User: The target is a DUF6894 family protein from Qipengyuania: MDTSMPRYFFDLHDNFTETDDLGTELLDDPAARIAAVQFAGEVLKNEPEILEVGTLQIDARDTEGNILFTVDIRLKDRR

The starting binder is a nanobody: QVQLVESGGGLAKPGGSLRLSCVATGTLYAVLSMGWYRQAPGKDRELVAEIRSSGRTNYADSVKGRFTISRDDAKNAVYLQMSDLKSEDTAVYYCNIAKLRVVGGDVLLLEYWGQGTRVTVSS

Here is the predicted structure of the unmutated complex.
């Protein structure tokens, strides 16, 4: 019986690339997707101007370094 | 865990200059802002200058045009260049870092503070 939860790492790409060396345990891939979206939301809440000078991208990685999914956010100015 | 070490405080004359340094040790990740606060005897701690991850800066009105905040990401450092010092700038200056951390499905906002460095401006 394996009771350990998978560990996920969330790399942040904005003006810089920031690698998550700690990670956190989450129940499964669906939980990791939600966490990545919530993380992006907190970044945007605390730094709303980040999209005016670039984009925000978060890569979720597993323990083997594979990128499982990406949250990619951009603000497009139509004027 | 993040630890902040300030340096560069001391005694200055009115009109003089000092440069404060704050070096962060430990794992830095998802830093939202770095800044300087100060507290004079008998007064509340107040924001002096803040630099956000975007590079945008914010200054207290009392220091605009005299103080400049900057950061060096390679050294995990933030600096406060203080020019045209006045007696009212006398205070203990504290470095502050705000960052995010994802823990078990929560996104936490964490703040870290240095121990402070004293600045005294007197003739």
């Amino acid at each position: 019986m394996d009771t350990s939860m998978p560990r996920y790492f969330f790399d942040l790409h904005d003006n810089f690339t920031e690698t998550d060396d700690l990670g956190t345990e989450l129940l499964d891939d669906p939980a990791a997707r939600i966490a990545a979206v919530q993380f992006a939301g907190e970044v945007l809440k605390n730094e709303p101007e980040i999209l005016e000078v670039g984009t925000l991208q978060i890569d979720a990685r597993d323990t083997e370094g594979n990128i499982l999914f990406t949250v990619d956010i951009r603000l497009k100015d139509r004027r | 865990q993040v630890q902040l070490v300030e340096s560069g405080g001391g005694l200055a004359k009115p009109g003089g200059s000092l440069r404060l340094s704050c070096v962060a040790t430990g794992t830095l990740y998802a830093v939202l802002s770095m800044g300087w606060y100060r507290q004079a005897p008998g007064k509340d701690r107040e924001l002096v200058a803040e630099i956000r991850s975007s590079g945008r800066t914010n200054y207290a009105d009392s220091v605009k045009g005299r103080f400049t905040i900057s950061r060096d990401d390679a050294k995990n450092a933030v600096y406060l260049q203080m020019s045209d010092l006045k007696s009212e700038d006398t205070a203990v200056y504290y470095c502050n870092i705000a960052k995010l951390r994802v823990v078990g499905g929560d996104v936490l906002l964490l703040e870290y503070w240095g121990q402070g460095t004293r600045v005294t401006v007197s003739s």

Where do they meet?

Advisor: The site combines a hydrophobic patch, including target Phe10, Leu12, Phe39 and Val43, with acidic residues such as Asp14, Glu18, Glu47 and Glu49. The binder's CDR1 and CDR3 loops converge on target Phe39, while CDR2 arginines pair with target Glu47 and Glu49.

The structures and the effects of every edit are computed predictions, not measurements. Numbering runs sequentially along each chain, without an antibody scheme, and all edits are in the binder.

User: The first round changes arginine 52 to leucine and serine 53 to histidine. Arg52 salt-bridges target Glu47 and hydrogen-bonds to the Asn46 backbone; Ser53 makes little contact. Is this a downgrade?

Advisor: Yes, a predicted downgrade, so the starting sequence remains the working design. His53 reaches target Leu12, Asp14 and Ile50, but Leu52 merely rests against Glu47. Losing the arginine's polar bonds may outweigh the histidine's gains.

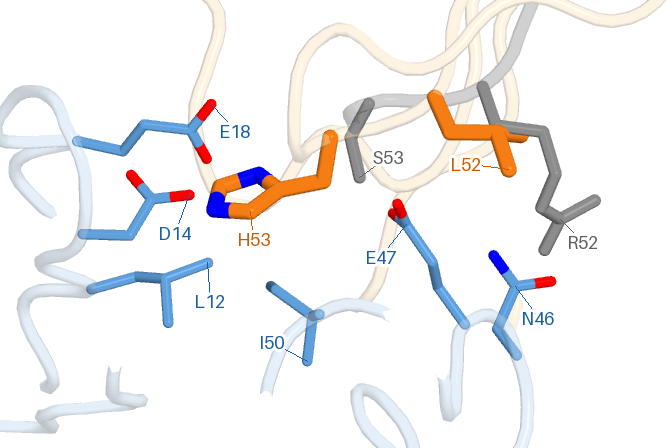
Arginine 52 to leucine and serine 53 to histidine, with old side chains gray, new ones orange, and target residues, including Asp14 and Glu47, blue. Only one of the repeated predictions is pictured each time, with dashes for its possible hydrogen bonds; the text follows the consensus of the predictions, so the two can differ.

User: Do serine 54 to arginine and valine 107 to tyrosine improve recognition? Ser54 grazes target Glu47, and Val107 lies against Gln38, Phe39 and Glu42.

Advisor: No, predicted recognition worsens greatly. The variant cannot be placed reliably, so contacts offer no explanation. Tyrosine may be too bulky against the target helix, but either edit could be responsible.

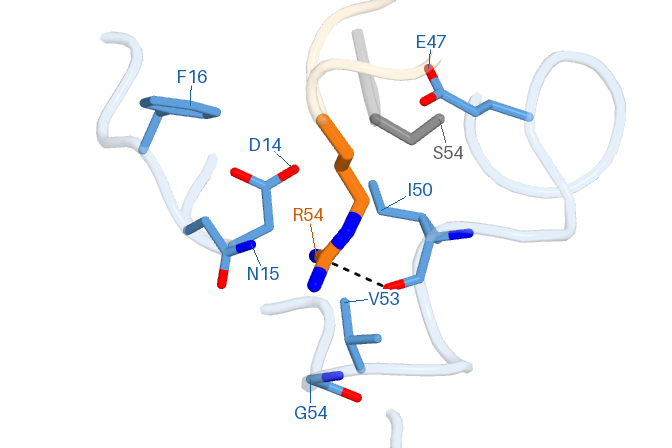
Serine 54 to arginine, near target Asn15, Glu47 and Ile50.

User: Is serine 54 to isoleucine, at that same lightly engaged position, tolerated without loss of affinity?

Advisor: Yes, and predicted affinity even improves, making this the working design. Ile54 nestles against target Glu47, Glu49 and Ile50. Its branched hydrocarbon probably covers nonpolar surface, including the glutamates' carbon stems, that serine leaves exposed.

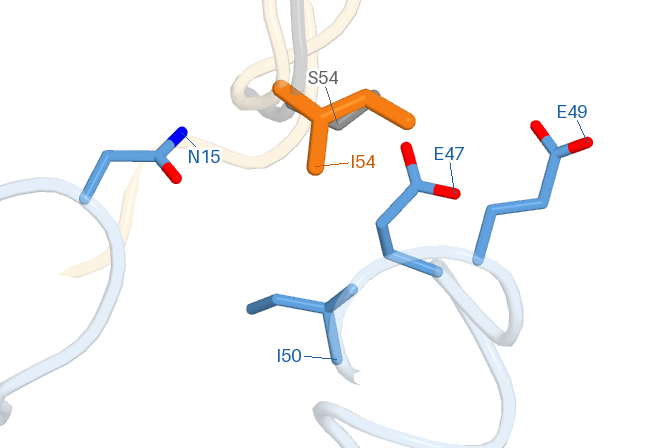
Serine 54 to isoleucine, near target Glu47, Glu49 and Ile50.

User: Next come leucine 32 to tyrosine and serine 53 to histidine. Leu32 touches target Asn46, while Ser53 skims Asn15 and Glu47. Is affinity gained or lost?

Advisor: The variant loses predicted affinity. Tyr32 still touches target Asn46, and His53 hydrogen-bonds to Asp14 and meets Phe16. However, binder Arg52 and Arg56 lose their salt bridges to target Glu49 and Glu52 respectively, which may explain the decline.

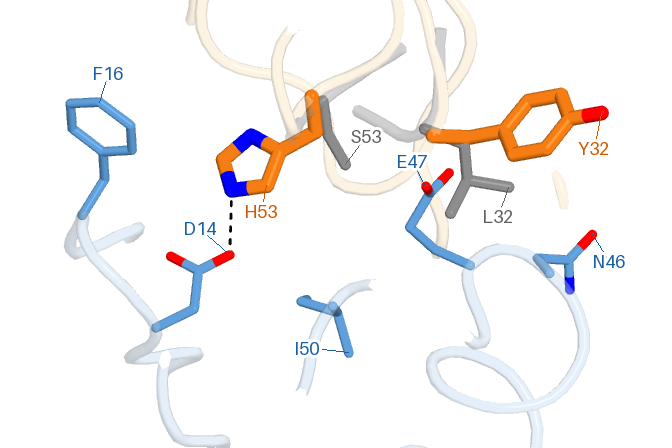
Leucine 32 to tyrosine and serine 53 to histidine, near target Asp14, Phe16 and Asn46.

User: Are alanine 30 to glycine and isoleucine 54 to glycine a downgrade? Ala30 touches target Phe39 and bonds through its backbone to Glu18; Ile54 covers Glu47, Glu49 and Ile50.

Advisor: Yes, a large predicted downgrade. Both glycines make backbone hydrogen bonds, but the side-chain packing disappears. Less buried surface and floppier loops are plausible causes.

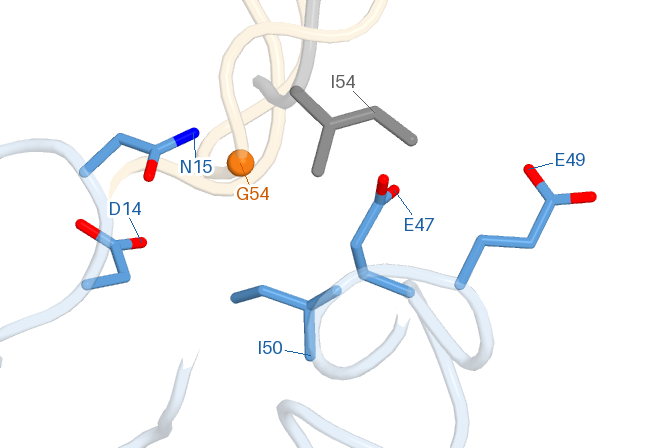
Isoleucine 54 to glycine, near target Asn15, Glu47 and Ile50.

User: Do tyrosine 29 to phenylalanine and valine 102 to proline improve recognition? Tyr29 hydrogen-bonds to the target's Phe10 backbone and lies against Glu18, Thr19, Asp20 and Phe39. Val102 touches target Phe10 and Phe39.

Advisor: Yes, predicted recognition improves, and both edits join the working design. Phe29 gives up the hydrogen bond but adds target Leu12, while Pro102 keeps valine's partners. Binder Arg101 also gains a bond to the target's Gly23 backbone. A less polar ring may suit this patch, or proline may steady CDR3; this round cannot separate them.

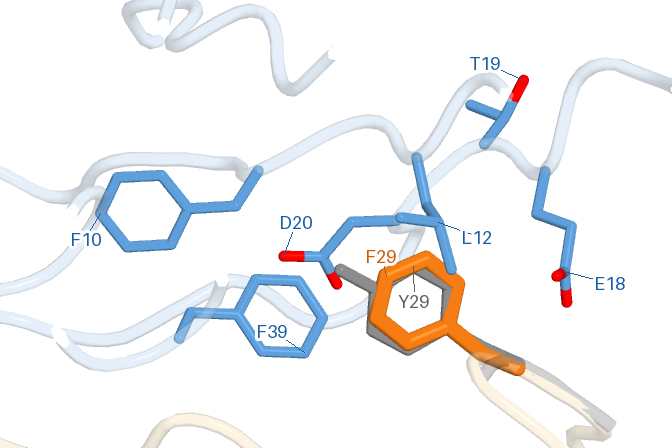
Tyrosine 29 to phenylalanine, near target Phe10, Leu12 and Phe39.

User: Are arginine 52 to threonine and isoleucine 54 to serine tolerated? Arg52 pairs with target Glu47 and Glu49, and Ile54 touches both, plus target Ile50 and Val53.

Advisor: No, predicted affinity falls sharply. Both new residues hydrogen-bond to target Glu47, but small hydroxyl side chains apparently cannot replace the salt bridges and hydrophobic cover.

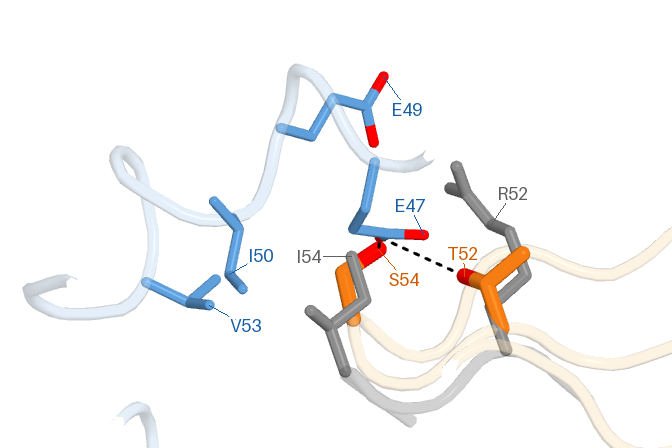
Arginine 52 to threonine and isoleucine 54 to serine, near target Glu47, Glu49 and Ile50.

User: Does affinity rise or fall with arginine 101 to tryptophan and valine 107 to tyrosine? Arg101 contacts target Leu22 and Gly23, near the like-charged Arg7. Val107 sits on target Gln38, Phe39 and Glu42.

Advisor: Predicted affinity falls steeply, and no dependable arrangement emerges. Any relief of charge repulsion seems insufficient. Both variants carrying Tyr107 fare badly, suggesting crowding there, although neither isolates that edit.

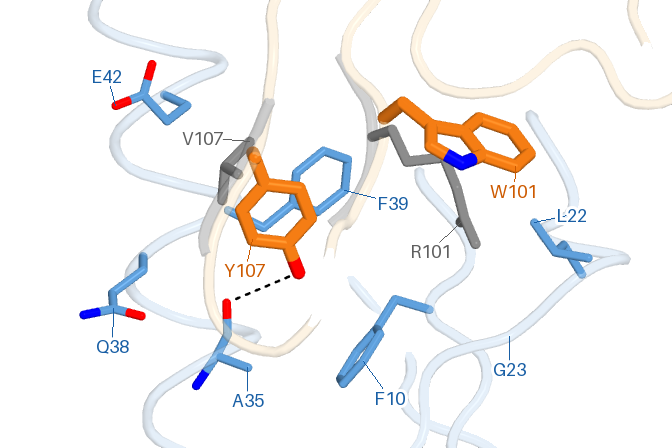
Arginine 101 to tryptophan and valine 107 to tyrosine, near target Leu22, Gln38 and Phe39.

User: Is arginine 56 to tyrosine a downgrade? Arg56 forms salt bridges with target Glu49 and Glu52.

Advisor: Yes, it is predicted to be one. Tyr56 still leans on target Glu49, but both bridges vanish, and binder Ile54 slips off target Glu47. This acidic edge probably prefers a positive charge to a neutral ring.

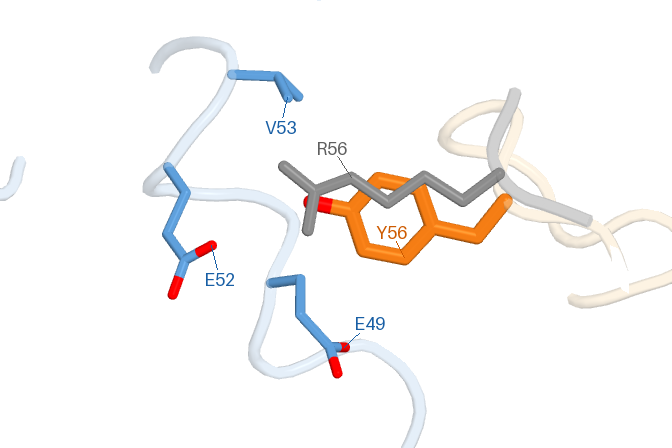
Arginine 56 to tyrosine, near target Glu49, Glu52 and Val53.

User: Does proline 102 to tyrosine improve recognition? Pro102 rests on target Phe10 and Phe39.

Advisor: No, modelled recognition is far worse. Tyr102 keeps target Phe39 but trades Phe10 for Thr24, Leu26 and Ala35, and binder Ala30 loses its contact with target Phe39. The large ring may force neighboring loops to shift.

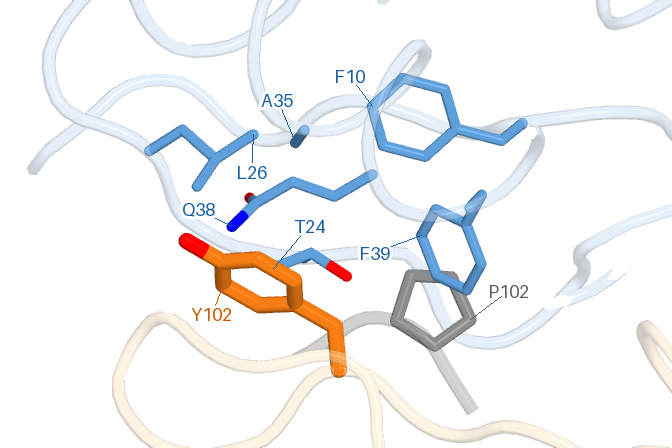
Proline 102 to tyrosine, near target Phe10, Leu26 and Phe39.

User: Are phenylalanine 29 to tyrosine and leucine 100 to isoleucine tolerated? Phe29 touches target Leu12, Phe39 and the stretch from Glu18 to Asp20. Leu100 touches target Phe39, Glu42 and Val43.

Advisor: No, predicted affinity drops. Tyr29 regains its bond to the target's Phe10 backbone and loses Leu12, while Ile100 keeps leucine's partners. The cost could come from burying a hydroxyl or from branching closer to the backbone.

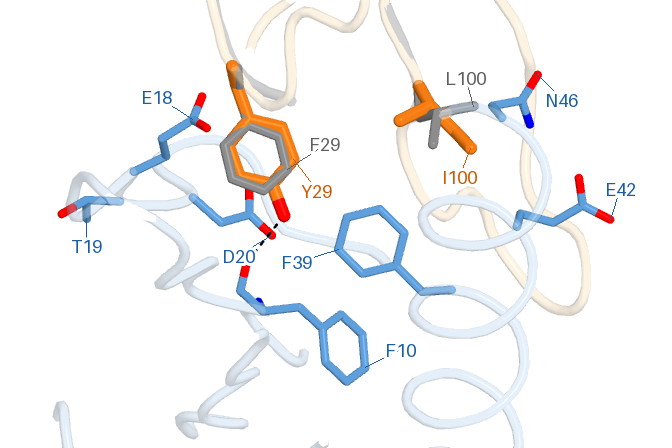
Phenylalanine 29 to tyrosine and leucine 100 to isoleucine, near target Phe10, Phe39 and Glu42.

User: Do arginine 52 to lysine and leucine 109 to alanine gain or lose affinity? Arg52 bridges target Glu47 and Glu49, whereas Leu109 only brushes Asn46.

Advisor: They lose a great deal of predicted affinity. Lys52 touches target Glu47 without forming either bridge, and Ala109 has no lasting contact. Arginine's broad charged group may matter beyond charge alone, though Leu109 could also support its own loop.

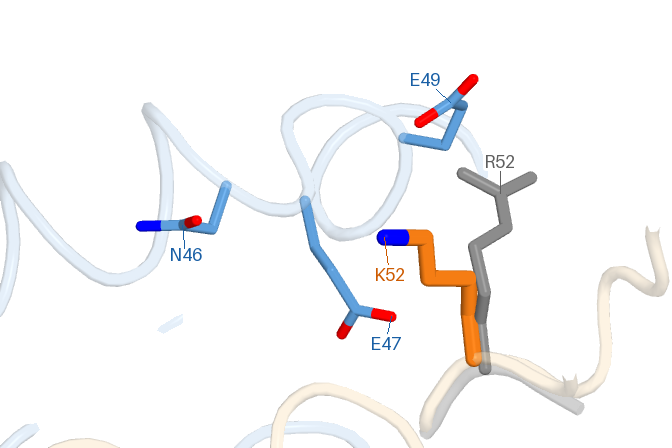
Arginine 52 to lysine, near target Asn46, Glu47 and Glu49.

User: Are phenylalanine 29 to tryptophan and glycine 104 to leucine a downgrade? Phe29's partners include target Leu12 and Phe39, and Gly104's backbone bonds to target Thr24.

Advisor: Yes, a computed downgrade. Trp29 bonds to the target backbone at Phe10 and Glu18 but loses Leu12. Leu104 touches target Leu26 and gives up the Thr24 bond. The added bulk may disturb the fit of either loop.

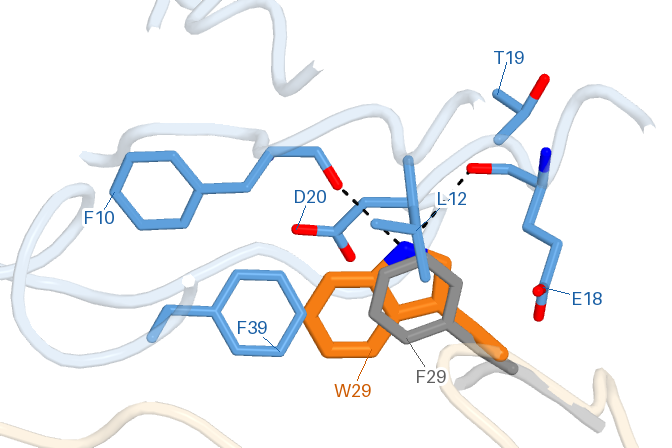
Phenylalanine 29 to tryptophan, near target Phe10, Leu12 and Glu18.

User: Does leucine 100 to valine improve recognition? Leu100 spans target Phe39, Glu42 and Val43.

Advisor: No, predicted recognition becomes much worse. Val100 retains target Phe39 and Glu42 but no longer reaches Val43. As the only edit, it suggests that this position needs length as well as hydrophobicity.

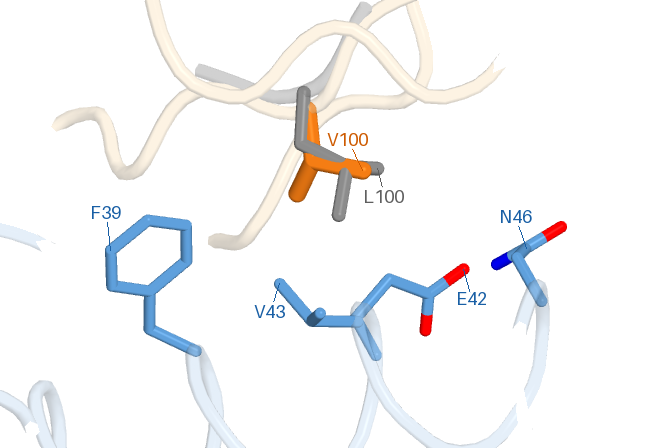
Leucine 100 to valine, near target Phe39, Glu42 and Val43.

User: Are phenylalanine 29 to leucine and arginine 52 to glutamate tolerated? Phe29 lies against target Leu12 and Phe39, among others, and Arg52 pairs with target Glu47 and Glu49.

Advisor: No, expected affinity drops severely, and the binder's placement is too uncertain for contacts to be read. The new glutamate probably repels the target's acids, and leucine may fill the ring's space poorly.

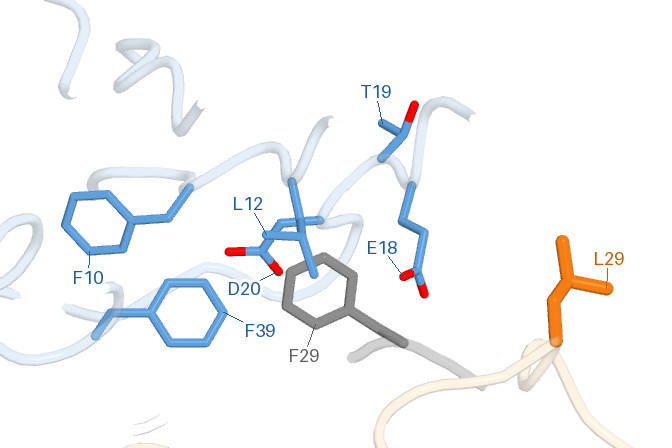
Phenylalanine 29 to leucine, overlaid on the working design's pose near target Leu12 and Phe39.

User: Is affinity gained or lost with leucine 32 to methionine and serine 53 to arginine? Leu32 touches target Asn46, and Ser53 hardly reaches Glu47.

Advisor: The variant gains predicted affinity and becomes the working design. Met32 adds target Val43, while Arg53 lies against target Leu12 and Phe16 and salt-bridges Asp14 and Glu18. Arginine's long stem and charged tip seem suited to this mixed surface, though flexible methionine may share the credit.

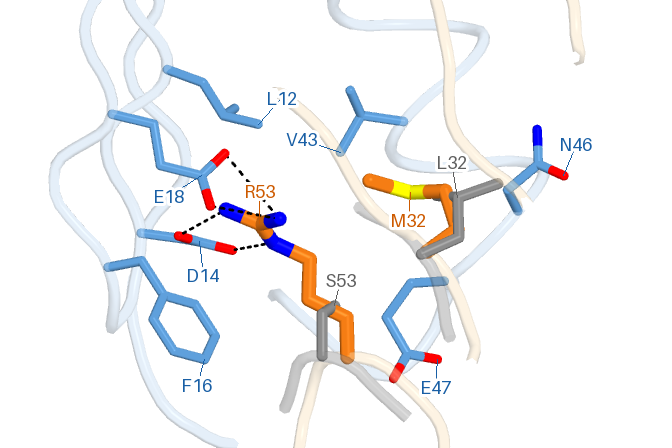
Leucine 32 to methionine and serine 53 to arginine, near target Asp14, Glu18 and Val43.

User: In this background, is proline 102 to tyrosine a downgrade? Pro102 still touches target Phe10 and Phe39.

Advisor: Yes, a predicted downgrade again. Tyr102 meets target Thr24, Leu26 and Ala35 and hydrogen-bonds to Gln38, but leaves both phenylalanines. Its new partners apparently cannot compensate for that aromatic pair.

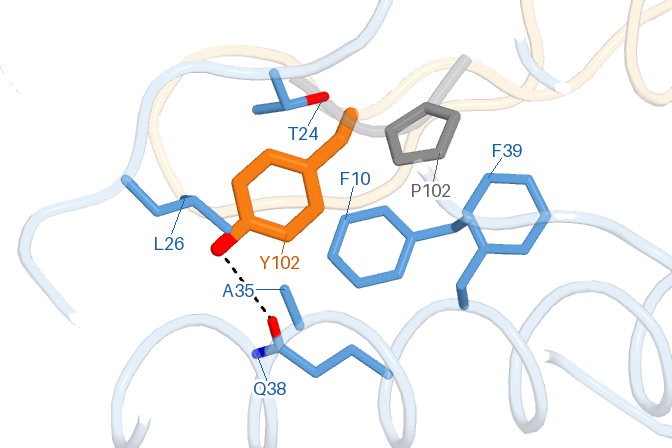
Proline 102 to tyrosine, near target Thr24, Gln38 and Phe39.

User: Do arginine 53 to serine and proline 102 to isoleucine improve recognition? Arg53 bridges target Asp14 and Glu18, and Pro102 contacts the same aromatic pair.

Advisor: No, modelled recognition worsens. Ile102 keeps both target phenylalanines and adds Thr24, while Ser53 only hydrogen-bonds to target Glu47. Losing arginine's bridges and packing is a likely cause, but losing proline's rigidity may contribute.

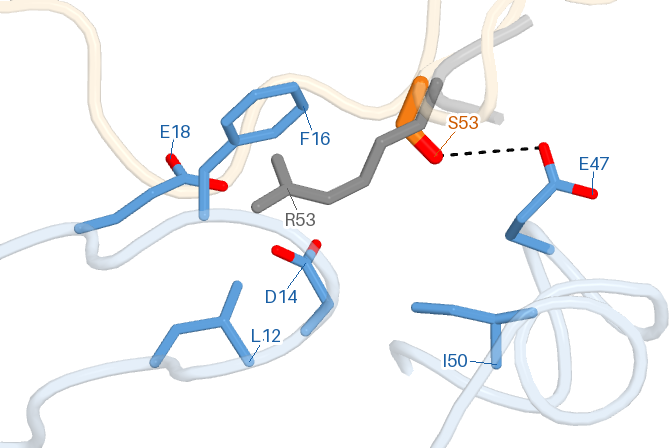
Arginine 53 to serine, near target Asp14, Glu18 and Glu47.

User: Are leucine 100 to asparagine and glycine 104 to threonine tolerated? Leu100 covers target Phe39, Glu42 and Val43, and Gly104 bonds to target Thr24.

Advisor: No, the predicted loss of affinity is large, with no trustworthy structure to inspect. Polar asparagine probably suits the hydrophobic patch poorly, and threonine may restrict a backbone shape that glycine allows.

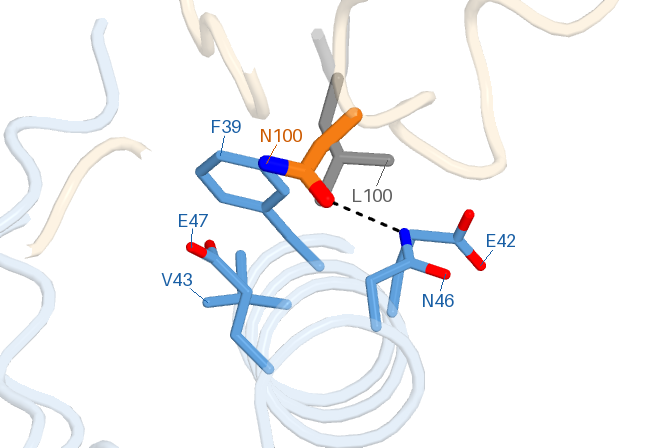
Leucine 100 to asparagine, near target Phe39, Glu42 and Val43.

User: Which design comes out best overall?

Advisor: The working design, predicted to be far better than the start. It carries tyrosine 29 to phenylalanine, leucine 32 to methionine, serine 53 to arginine, serine 54 to isoleucine and valine 102 to proline.

Its sequence is: QVQLVESGGGLAKPGGSLRLSCVATGTLFAVMSMGWYRQAPGKDRELVAEIRRIGRTNYADSVKGRFTISRDDAKNAVYLQMSDLKSEDTAVYYCNIAKLRPVGGDVLLLEYWGQGTRVTVSS

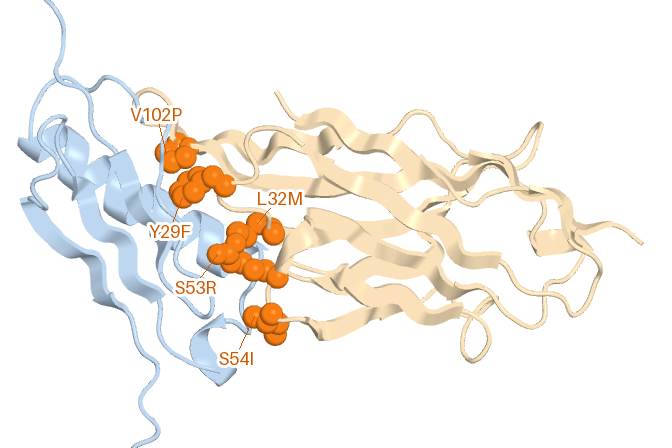
The whole final complex, with the target pale blue, the binder pale orange, and side chains that differ from the start as orange spheres.

User: What does this target want from a binder?

Advisor: The predictions favor closely fitted nonpolar side chains over target Phe10, Leu12, Phe39 and Val43. In the binder, that means phenylalanine at 29, leucine's reach at 100, methionine at 32, and compact residues at 30, 102 and 107, with Gly104 supplying a backbone hydrogen bond nearby. Facing the target's acids, they favor binder arginines at 52, 53 and 56, with hydrophobic Ile54 against target Ile50. Several of these preferences rest on paired edits, so their individual weights are uncertain.

The predictions disfavor replacing those arginines, shortening binder Leu100 or Ile54, and placing tyrosine at 102 or, less certainly, 107. New hydrogen bonds generally do not appear to repay lost salt bridges or hydrophobic fit.